# Antibody mutations at the surface of a DUF4258 protein

The binder covers a patch of a DUF4258 domain-containing protein where a helix lies beside several strands. Aromatic and aliphatic side chains form the middle of this surface, and charged loops line its rim.

Target sequence: MKDNIYFKVKTPLYKEIRITKEYWDFVKTVKHPNMEGKEKEIIKTLKDPEFIRKSNKDERVYLYYKSTGNRYICVACKHLNGEGFIITTYITDRLKEGEEIWRKSY

Starting antibody Fv: VH: QVQLVQSGAEVKKPGASVKVSCKASGYTFTDYNIHWVRQAPGQGLEWMGYIDPENGETKYNEKFRGKATMTSDTSASTAYMELSSLRSDDTAVYYCARDNGYDPELAYWGQGTTVTVSS VL: DIVMTQSPSTLSASVGDRVTITCKASQDIDFFLAWYQQKPGKAPKLLISDIDRLRSGVPSRFSGSGSGTEFTLTISSLQPDDFATYFCQQAYGLPTTFGQGTKLEIK

In silico complex, binder last:
Amino acid sequence: MKDNIYFKVKTPLYKEIRITKEYWDFVKTVKHPNMEGKEKEIIKTLKDPEFIRKSNKDERVYLYYKSTGNRYICVACKHLNGEGFIITTYITDRLKEGEEIWRKSY
Amino acid sequence: QVQLVQSGAEVKKPGASVKVSCKASGYTFTDYNIHWVRQAPGQGLEWMGYIDPENGETKYNEKFRGKATMTSDTSASTAYMELSSLRSDDTAVYYCARDNGYDPELAYWGQGTTVTVSS
Amino acid sequence: DIVMTQSPSTLSASVGDRVTITCKASQDIDFFLAWYQQKPGKAPKLLISDIDRLRSGVPSRFSGSGSGTEFTLTISSLQPDDFATYFCQQAYGLPTTFGQGTKLEIK
Repeated sequence: MKDNIYFKVKTPLYKEIRITKEYWDFVKTVKHPNMEGKEKEIIKTLKDPEFIRKSNKDERVYLYYKSTGNRYICVACKHLNGEGFIITTYITDRLKEGEEIWRKSY
Repeated sequence: QVQLVQSGAEVKKPGASVKVSCKASGYTFTDYNIHWVRQAPGQGLEWMGYIDPENGETKYNEKFRGKATMTSDTSASTAYMELSSLRSDDTAVYYCARDNGYDPELAYWGQGTTVTVSS
Repeated sequence: DIVMTQSPSTLSASVGDRVTITCKASQDIDFFLAWYQQKPGKAPKLLISDIDRLRSGVPSRFSGSGSGTEFTLTISSLQPDDFATYFCQQAYGLPTTFGQGTKLEIK
């Protein structure tokens, strides 16, 4: 069992997506510094996304989206057997990648 | 079919510069980072850095900061790496490689460019 | 930097043997481990992603396992085409780093 998990969220695709403290530090300092302090928004995006796309770049990657103002939070996750993990996250104004495979019902 | 085709072998004297090219085809050039990996004769693989062709952003292995300069030309689907102030221990094969769009997993490689630095 | 240490450095084996190559990371790298094969004068070829995901076109005699800091590449029945140098790589952080390589030689 990993003892350095920062947070873990079950998504509408019935996947437990997690991130370790060390990897979150890498994402927020190296990949996307503007995501520092946005843990609550990332958790909400995974738990209650507006829609999910399957990546055209990697068949194991799923893109979780939720609106934030006039833009979107994207949480890119790799789905493996029995588990998943965050590989990157960012804010975007355009939806250029992937094919939609799930959308929230109202 | 994804292809990365590199420029030919170079023989240089110490103090010179060399610019290696890496021409990409078979995919959308701006969708993936191009990495550069060095292999000295009889040695292992050493990551030098990458360029994001979409916006020109680079990340360097600190060992090569100031030695290597990575650029790209999106209209030519070509990445470049320039090595400056060459020394004999810069003699190596230099590879370009494409990642998977998310992490530095390198599924596609150029054929390599041999750079030989000798007096 | 995350140090990747392979063992053995050189392995002599015969066609039909089962061989195992070990890779140790200096810290937990989660699932961000890849294996590459390199033949003389050629670029590395990606064999395995995410510890155990066999890449398309790679023979099923290759397999990967491990977790956290220790990983293995196994060839279940060595073929003549498998004599090469093998590298592990962590794709967890930057700089991404490779093991020093394991040269697999014909006995």

Every structure and binding effect described here is computed, not measured. H: and L: mark the antibody's heavy and light chains, and target residues have no prefix. Numbering runs sequentially along each chain.

## 1. H:N100E/L:D30W/L:R53D

The starting design is the first running best. Its H:N100 grazes K57, D58 and K78, while L:D30 forms a salt bridge with R18, and L:R53 with D58 and E59.

The calculation strongly disfavors this variant, and it yields no reliable bound structure. New acids near D58 and E59 plausibly cause repulsion, though any of the three mutations could contribute.

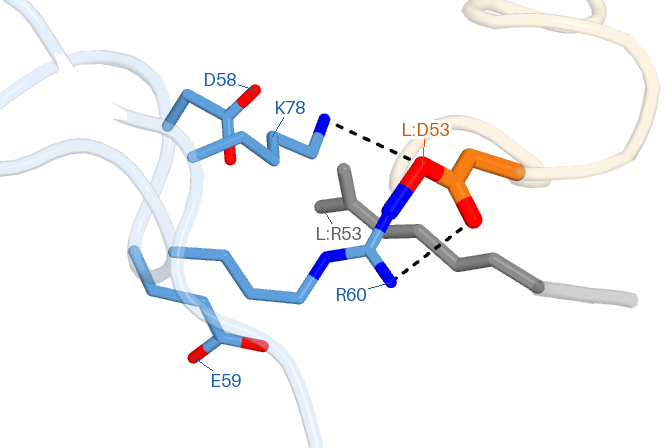
L:R53D is shown with the old side chain gray, the new one orange, and target residues D58, E59, R60 and K78 blue. Each close-up shows one of several predicted models, with close polar atoms joined by dashes; the discussion ignores those that don't recur across predictions.

## 2. L:D28E/L:D30S/L:L94M

In CDR-L1, L:D28 pairs with K2 and L:D30 with R18. In CDR-L3, L:L94 rests against F26.

Predicted binding is about the same, so the starting design stays. L:E28 lies near the acidic D3, L:S30 meets F85, and L:M94 still touches F26. Contacts gained elsewhere, including a salt bridge from H:E54 to K96, may offset the lost pairs.

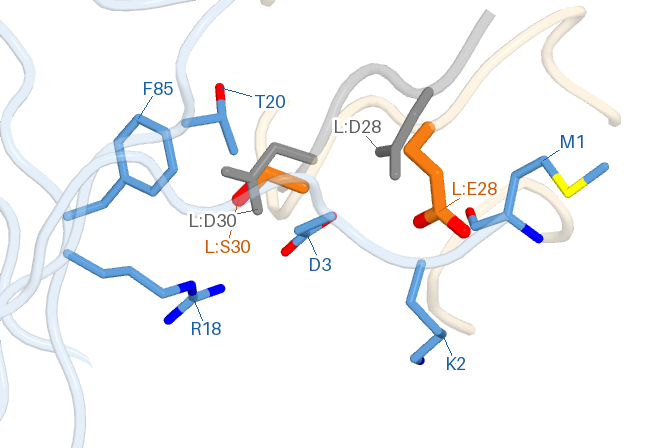
L:D30S/L:D28E appears with M1, K2, D3, R18, T20 and F85.

## 3. H:D103T

H:D103, in CDR-H3, forms a salt bridge with K78.

This variant is expected to be a stronger binder and becomes the running best. Threonine makes no lasting target contact, so contacts alone do not explain the gain. Since L:D50 already pairs with K78, a second acid may cost more to strip of water than it repays.

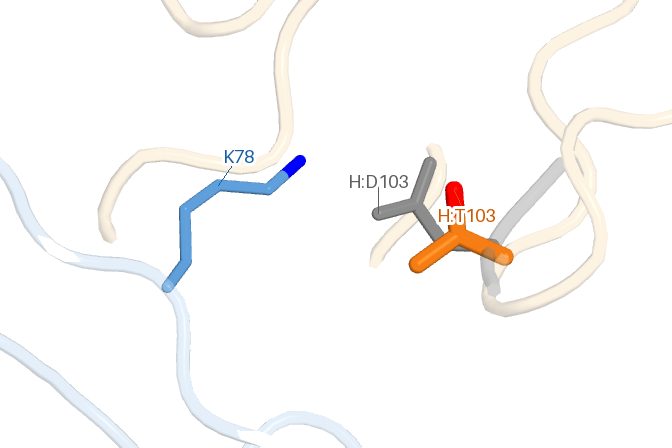
H:D103T is shown beside K78.

## 4. H:E54R/L:F32L/L:R53K

H:E54, in CDR-H2, pairs with K96. L:F32 lies against Y23, F85 and I87, and L:R53, in CDR-L2, bridges to D58 and E59.

The variant is predicted to bind far more weakly and is dropped. Its placement is uncertain. Charge reversal near K96, loss of an aromatic ring and lysine's more limited hydrogen bonding are all possible causes.

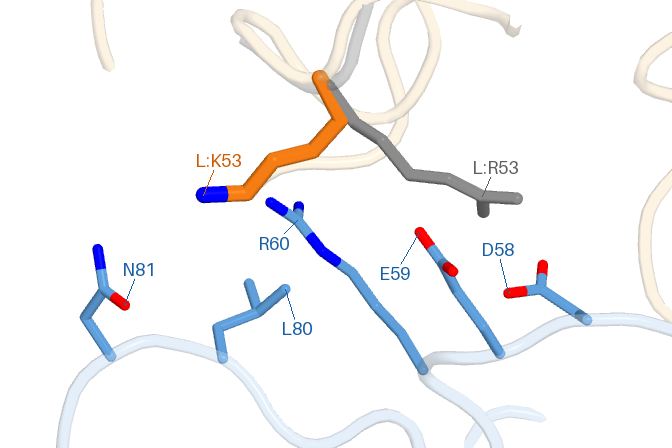
L:R53K is laid onto the earlier design's pose, with D58, E59, R60, L80 and N81.

## 5. H:D31E/L:D28S/L:Y92W

H:D31, in CDR-H1, has a backbone hydrogen bond with K57. L:D28 has no persistent partner in the running best, and L:Y92, in CDR-L3, leans on Y23.

The calculation favors this combination, making it the running best. H:E31 keeps the backbone bond, L:S28 brushes M1, and L:W92 covers E22 as well as Y23. The broader ring may help, but its share cannot be separated here.

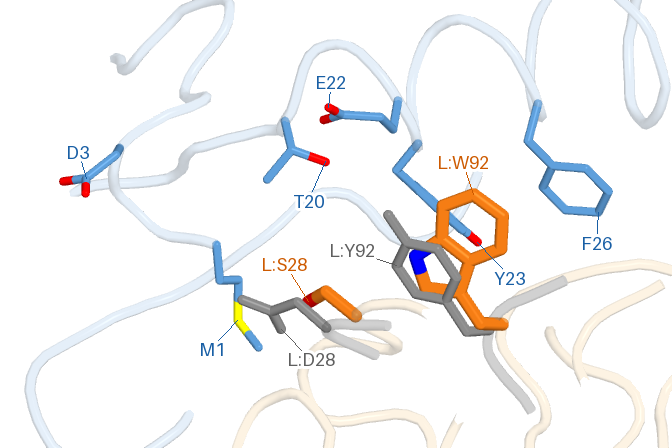
L:Y92W/L:D28S appears with M1, D3, T20, E22, Y23 and F26.

## 6. H:N100D/H:Y102F/L:G93M

H:N100 lightly touches K57 and D58, as L:G93 does F26. H:Y102, in CDR-H3, nestles among K57, D58, V61, L63, A76 and I87. It hydrogen-bonds to S55 and E97 and has a backbone bond with K31.

A much weaker binder is expected, and the running best stands. H:F102 keeps most of the packing but loses the bonds to S55 and E97. H:D100 sits near the like-charged D58, and L:M93 spreads over E22, Y23 and F26. The missing hydroxyl and the repulsion are both reasonable suspects.

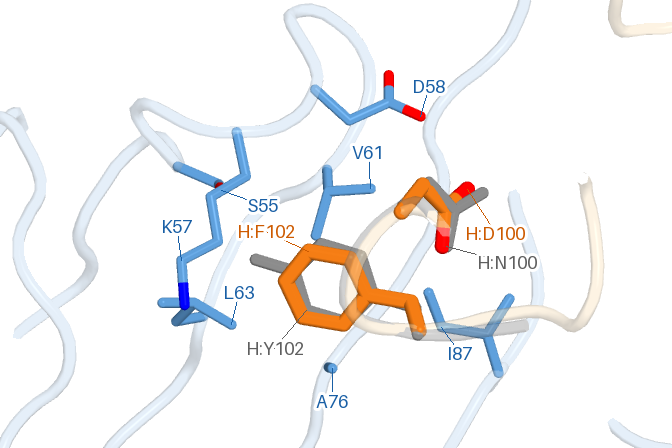
H:Y102F/H:N100D is drawn with S55, K57, D58, V61, L63, A76 and I87.

## 7. L:S28D

L:S28 only skims M1, at the target's amino terminus.

The calculation is essentially indifferent, so serine stays. The aspartate lies near the acidic D3 at little apparent cost, perhaps because water screens charges at this edge.

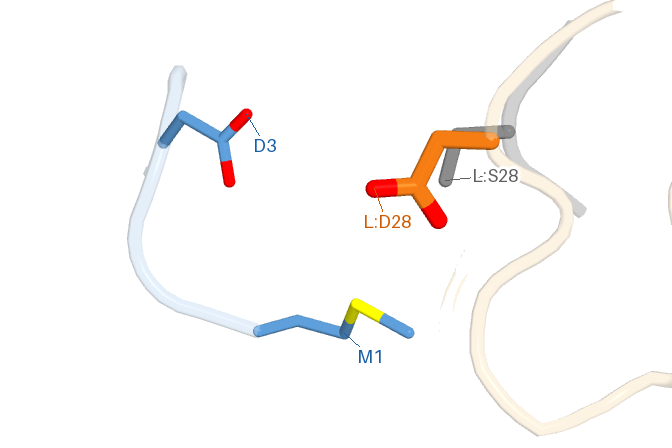
L:S28D is shown with M1 and D3.

## 8. H:Y102L/L:S28I/L:F32V

H:Y102 combines nonpolar packing with hydrogen bonds, L:S28 brushes M1, and L:F32 contacts Y23, F85 and I87.

This set is heavily disfavored by the calculation and is discarded. No dependable complex emerges. Shrinking both aromatic residues probably leaves the surface around I87 poorly covered, and leucine cannot replace tyrosine's hydroxyl.

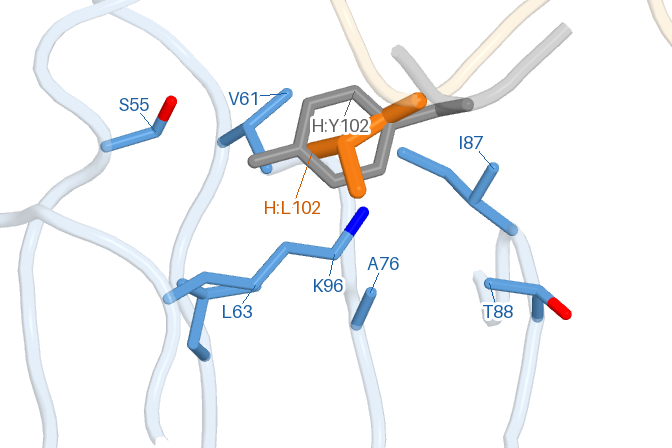
H:Y102L appears with S55, V61, L63, A76, I87, T88 and K96.

## 9. H:Y32R

H:Y32, in CDR-H1, lies along K57.

Predicted binding is far weaker, so tyrosine is retained. Arginine still touches K57 but brings a positive charge beside it. Aromatic rings suit lysine's hydrocarbon stem and charged tip, so this mutation likely trades a comfortable contact for repulsion.

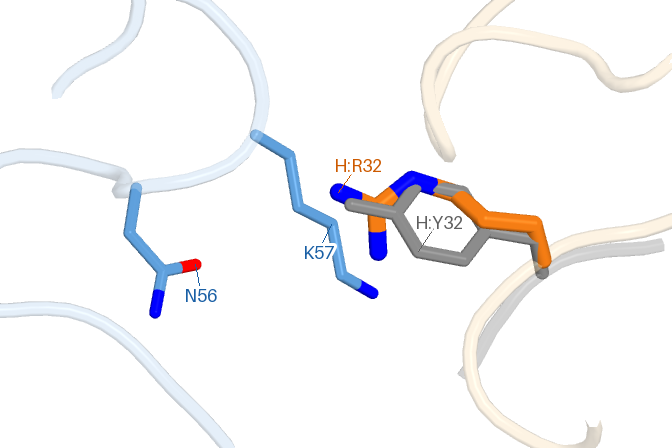
H:Y32R is drawn with N56 and K57.

## 10. L:W92I

L:W92 covers the helix residues E22 and Y23.

The mutant is expected to be a much weaker binder and is set aside. Isoleucine keeps Y23 but no longer reaches E22, although L:Q27 gains a hydrogen bond there. This suggests that position 92 needs a broad ring, and that hydrophobicity alone is insufficient.

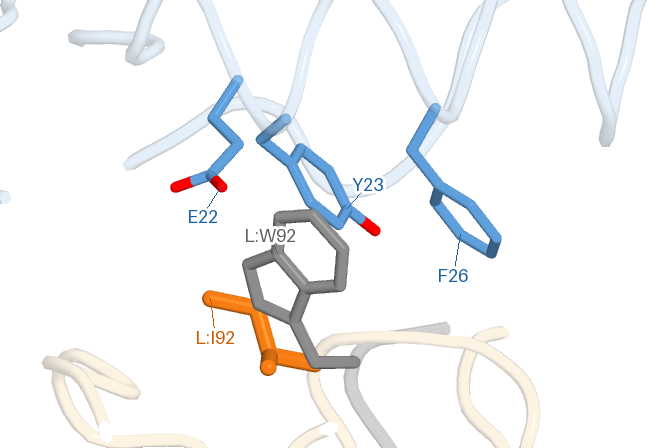
L:W92I is shown with E22, Y23 and F26.

## 11. H:E31D/L:S28Y/L:G93I

H:E31 has the backbone bond with K57. L:S28 and L:G93 make only glancing contact with M1 and F26, respectively.

The calculation disfavors the variant by a wide margin, leaving the running best unchanged. H:D31 keeps its bond, L:Y28 grazes R18 and T20, and L:I93 meets Y23 and F26. These contacts do not explain the loss, though a beta-branched residue replacing glycine might strain the loop.

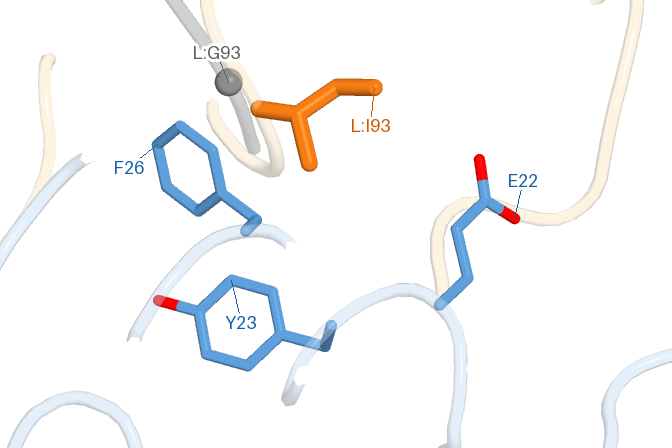
L:G93I appears with E22, Y23 and F26.

## 12. H:Y102Q/L:R53D/L:W92D

H:Y102 sits on the nonpolar strand surface, L:R53 pairs with D58 and E59, and L:W92 rests on E22 and Y23.

Far weaker binding is predicted, and none of these mutations is kept. The bound arrangement is unresolved. Removing two rings while introducing acids near acidic target residues probably undermines several parts of the interface.

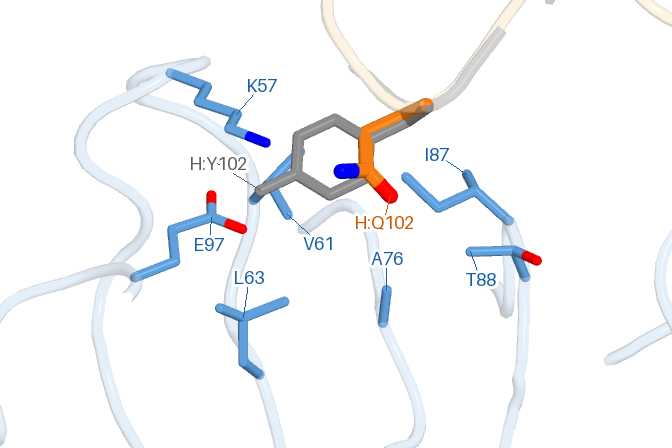
H:Y102Q is laid onto the earlier design's pose, with K57, V61, L63, A76, I87, T88 and E97.

## 13. L:F31N

L:F31, in CDR-L1, contacts L80, E83 and F85.

This variant is predicted to bind more weakly, so phenylalanine remains. Asparagine still reaches L80 and F85 but loses E83. A small polar amide is presumably a poorer partner for those two hydrophobic side chains.

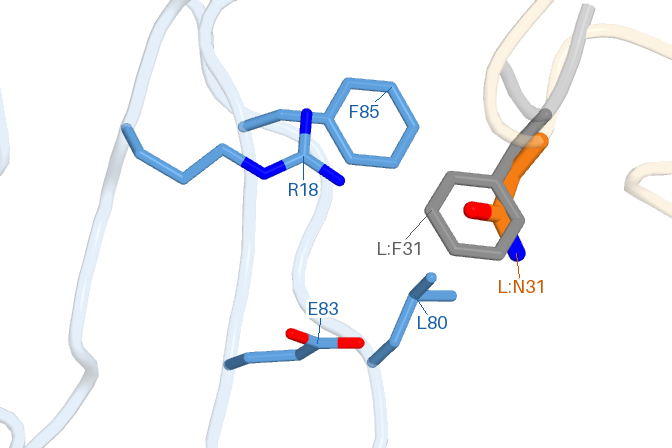
L:F31N is drawn with R18, L80, E83 and F85.

## 14. L:S28D/L:W92Y/L:G93L

L:S28 skims M1, L:W92 covers E22 and Y23, and L:G93 scarcely reaches F26.

The combination is predicted to bind more tightly and becomes the running best. L:D28 pairs with K2, L:Y92 keeps Y23 while hydrogen-bonding to T20 and E22, and L:L93 settles against E22 and F26. Hydrogen bonds also appear from H:N100 to D58 and from L:Q27 to E22. Because L:S28D alone was neutral, a better fit of CDR-L3 to the helix seems likely, though neither mutation there is isolated.

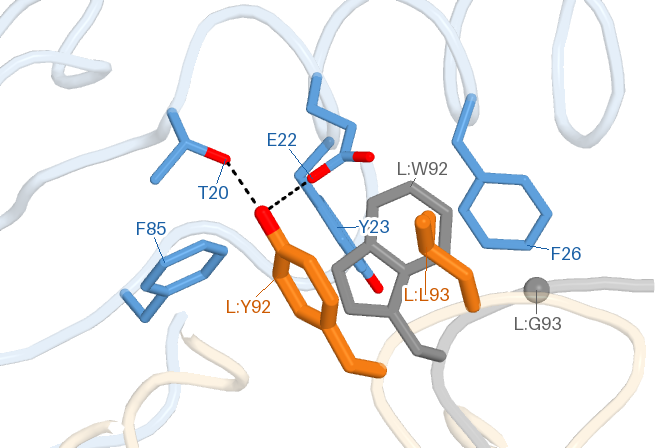
L:W92Y/L:G93L is shown with T20, E22, Y23, F26 and F85.

## 15. H:N100L/L:D30I/L:L94I

H:N100 hydrogen-bonds to D58, L:D30 pairs with K2 and R18 while touching F85, and L:L94 rests on F26.

Expected binding hardly changes, and the running best is kept. H:L100 grazes K57 and D58, L:I30 retains only F85, and L:I94 stays on F26. H:Y102 loses its bond to S55, but H:T103 and H:E105 now engage K78, possibly compensating.

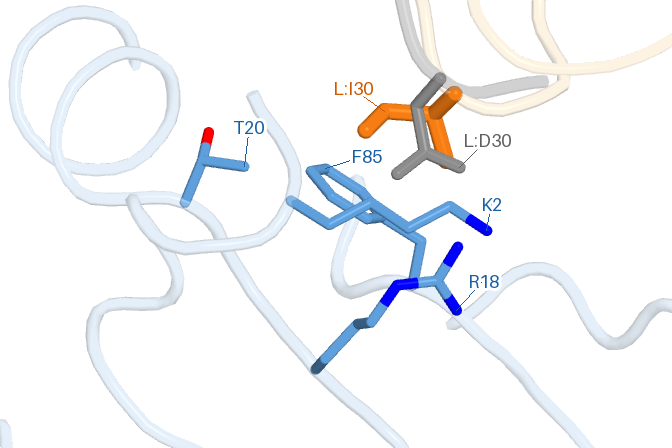
L:D30I appears with K2, R18, T20 and F85.

## The overall best design

The best design comes from trial 14: VH: QVQLVQSGAEVKKPGASVKVSCKASGYTFTEYNIHWVRQAPGQGLEWMGYIDPENGETKYNEKFRGKATMTSDTSASTAYMELSSLRSDDTAVYYCARDNGYTPELAYWGQGTTVTVSS VL: DIVMTQSPSTLSASVGDRVTITCKASQDIDFFLAWYQQKPGKAPKLLISDIDRLRSGVPSRFSGSGSGTEFTLTISSLQPDDFATYFCQQAYLLPTTFGQGTKLEIK

Its net difference from the start is H:D31E/H:D103T/L:G93L. It is predicted to bind far more tightly than the start, and its interface is modelled with confidence.

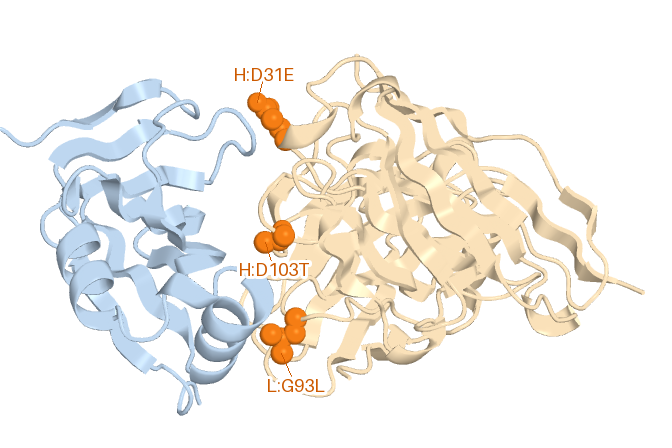
The whole final complex shows the target in pale blue and the binder in pale orange, with side chains that differ from the start as orange spheres.

## What this target wants from a binder

The predictions favor an aromatic core. H:Y102 covers V61, A76 and I87 while bonding to S55 and E97, and L:F31 and L:F32 flank F85. Single mutations support rings at H:32, L:31 and L:92. The evidence for H:Y102 and L:F32 comes only from combined mutations.

Along the helix, the favored arrangement is tyrosine at L:92 with leucines at L:93 and L:94. Tryptophan also serves at L:92. Bulk at L:93 is no guarantee, since methionine and isoleucine appear only in strongly disfavored combinations.

At the rim, the predictions prefer threonine to aspartate at H:103 and tolerate losing the salt bridges of L:28 and L:30. They argue against a positive charge at H:32, beside K57. Less certainly, they favor keeping L:R53 and avoiding acids at H:100 and L:53, near D58 and E59.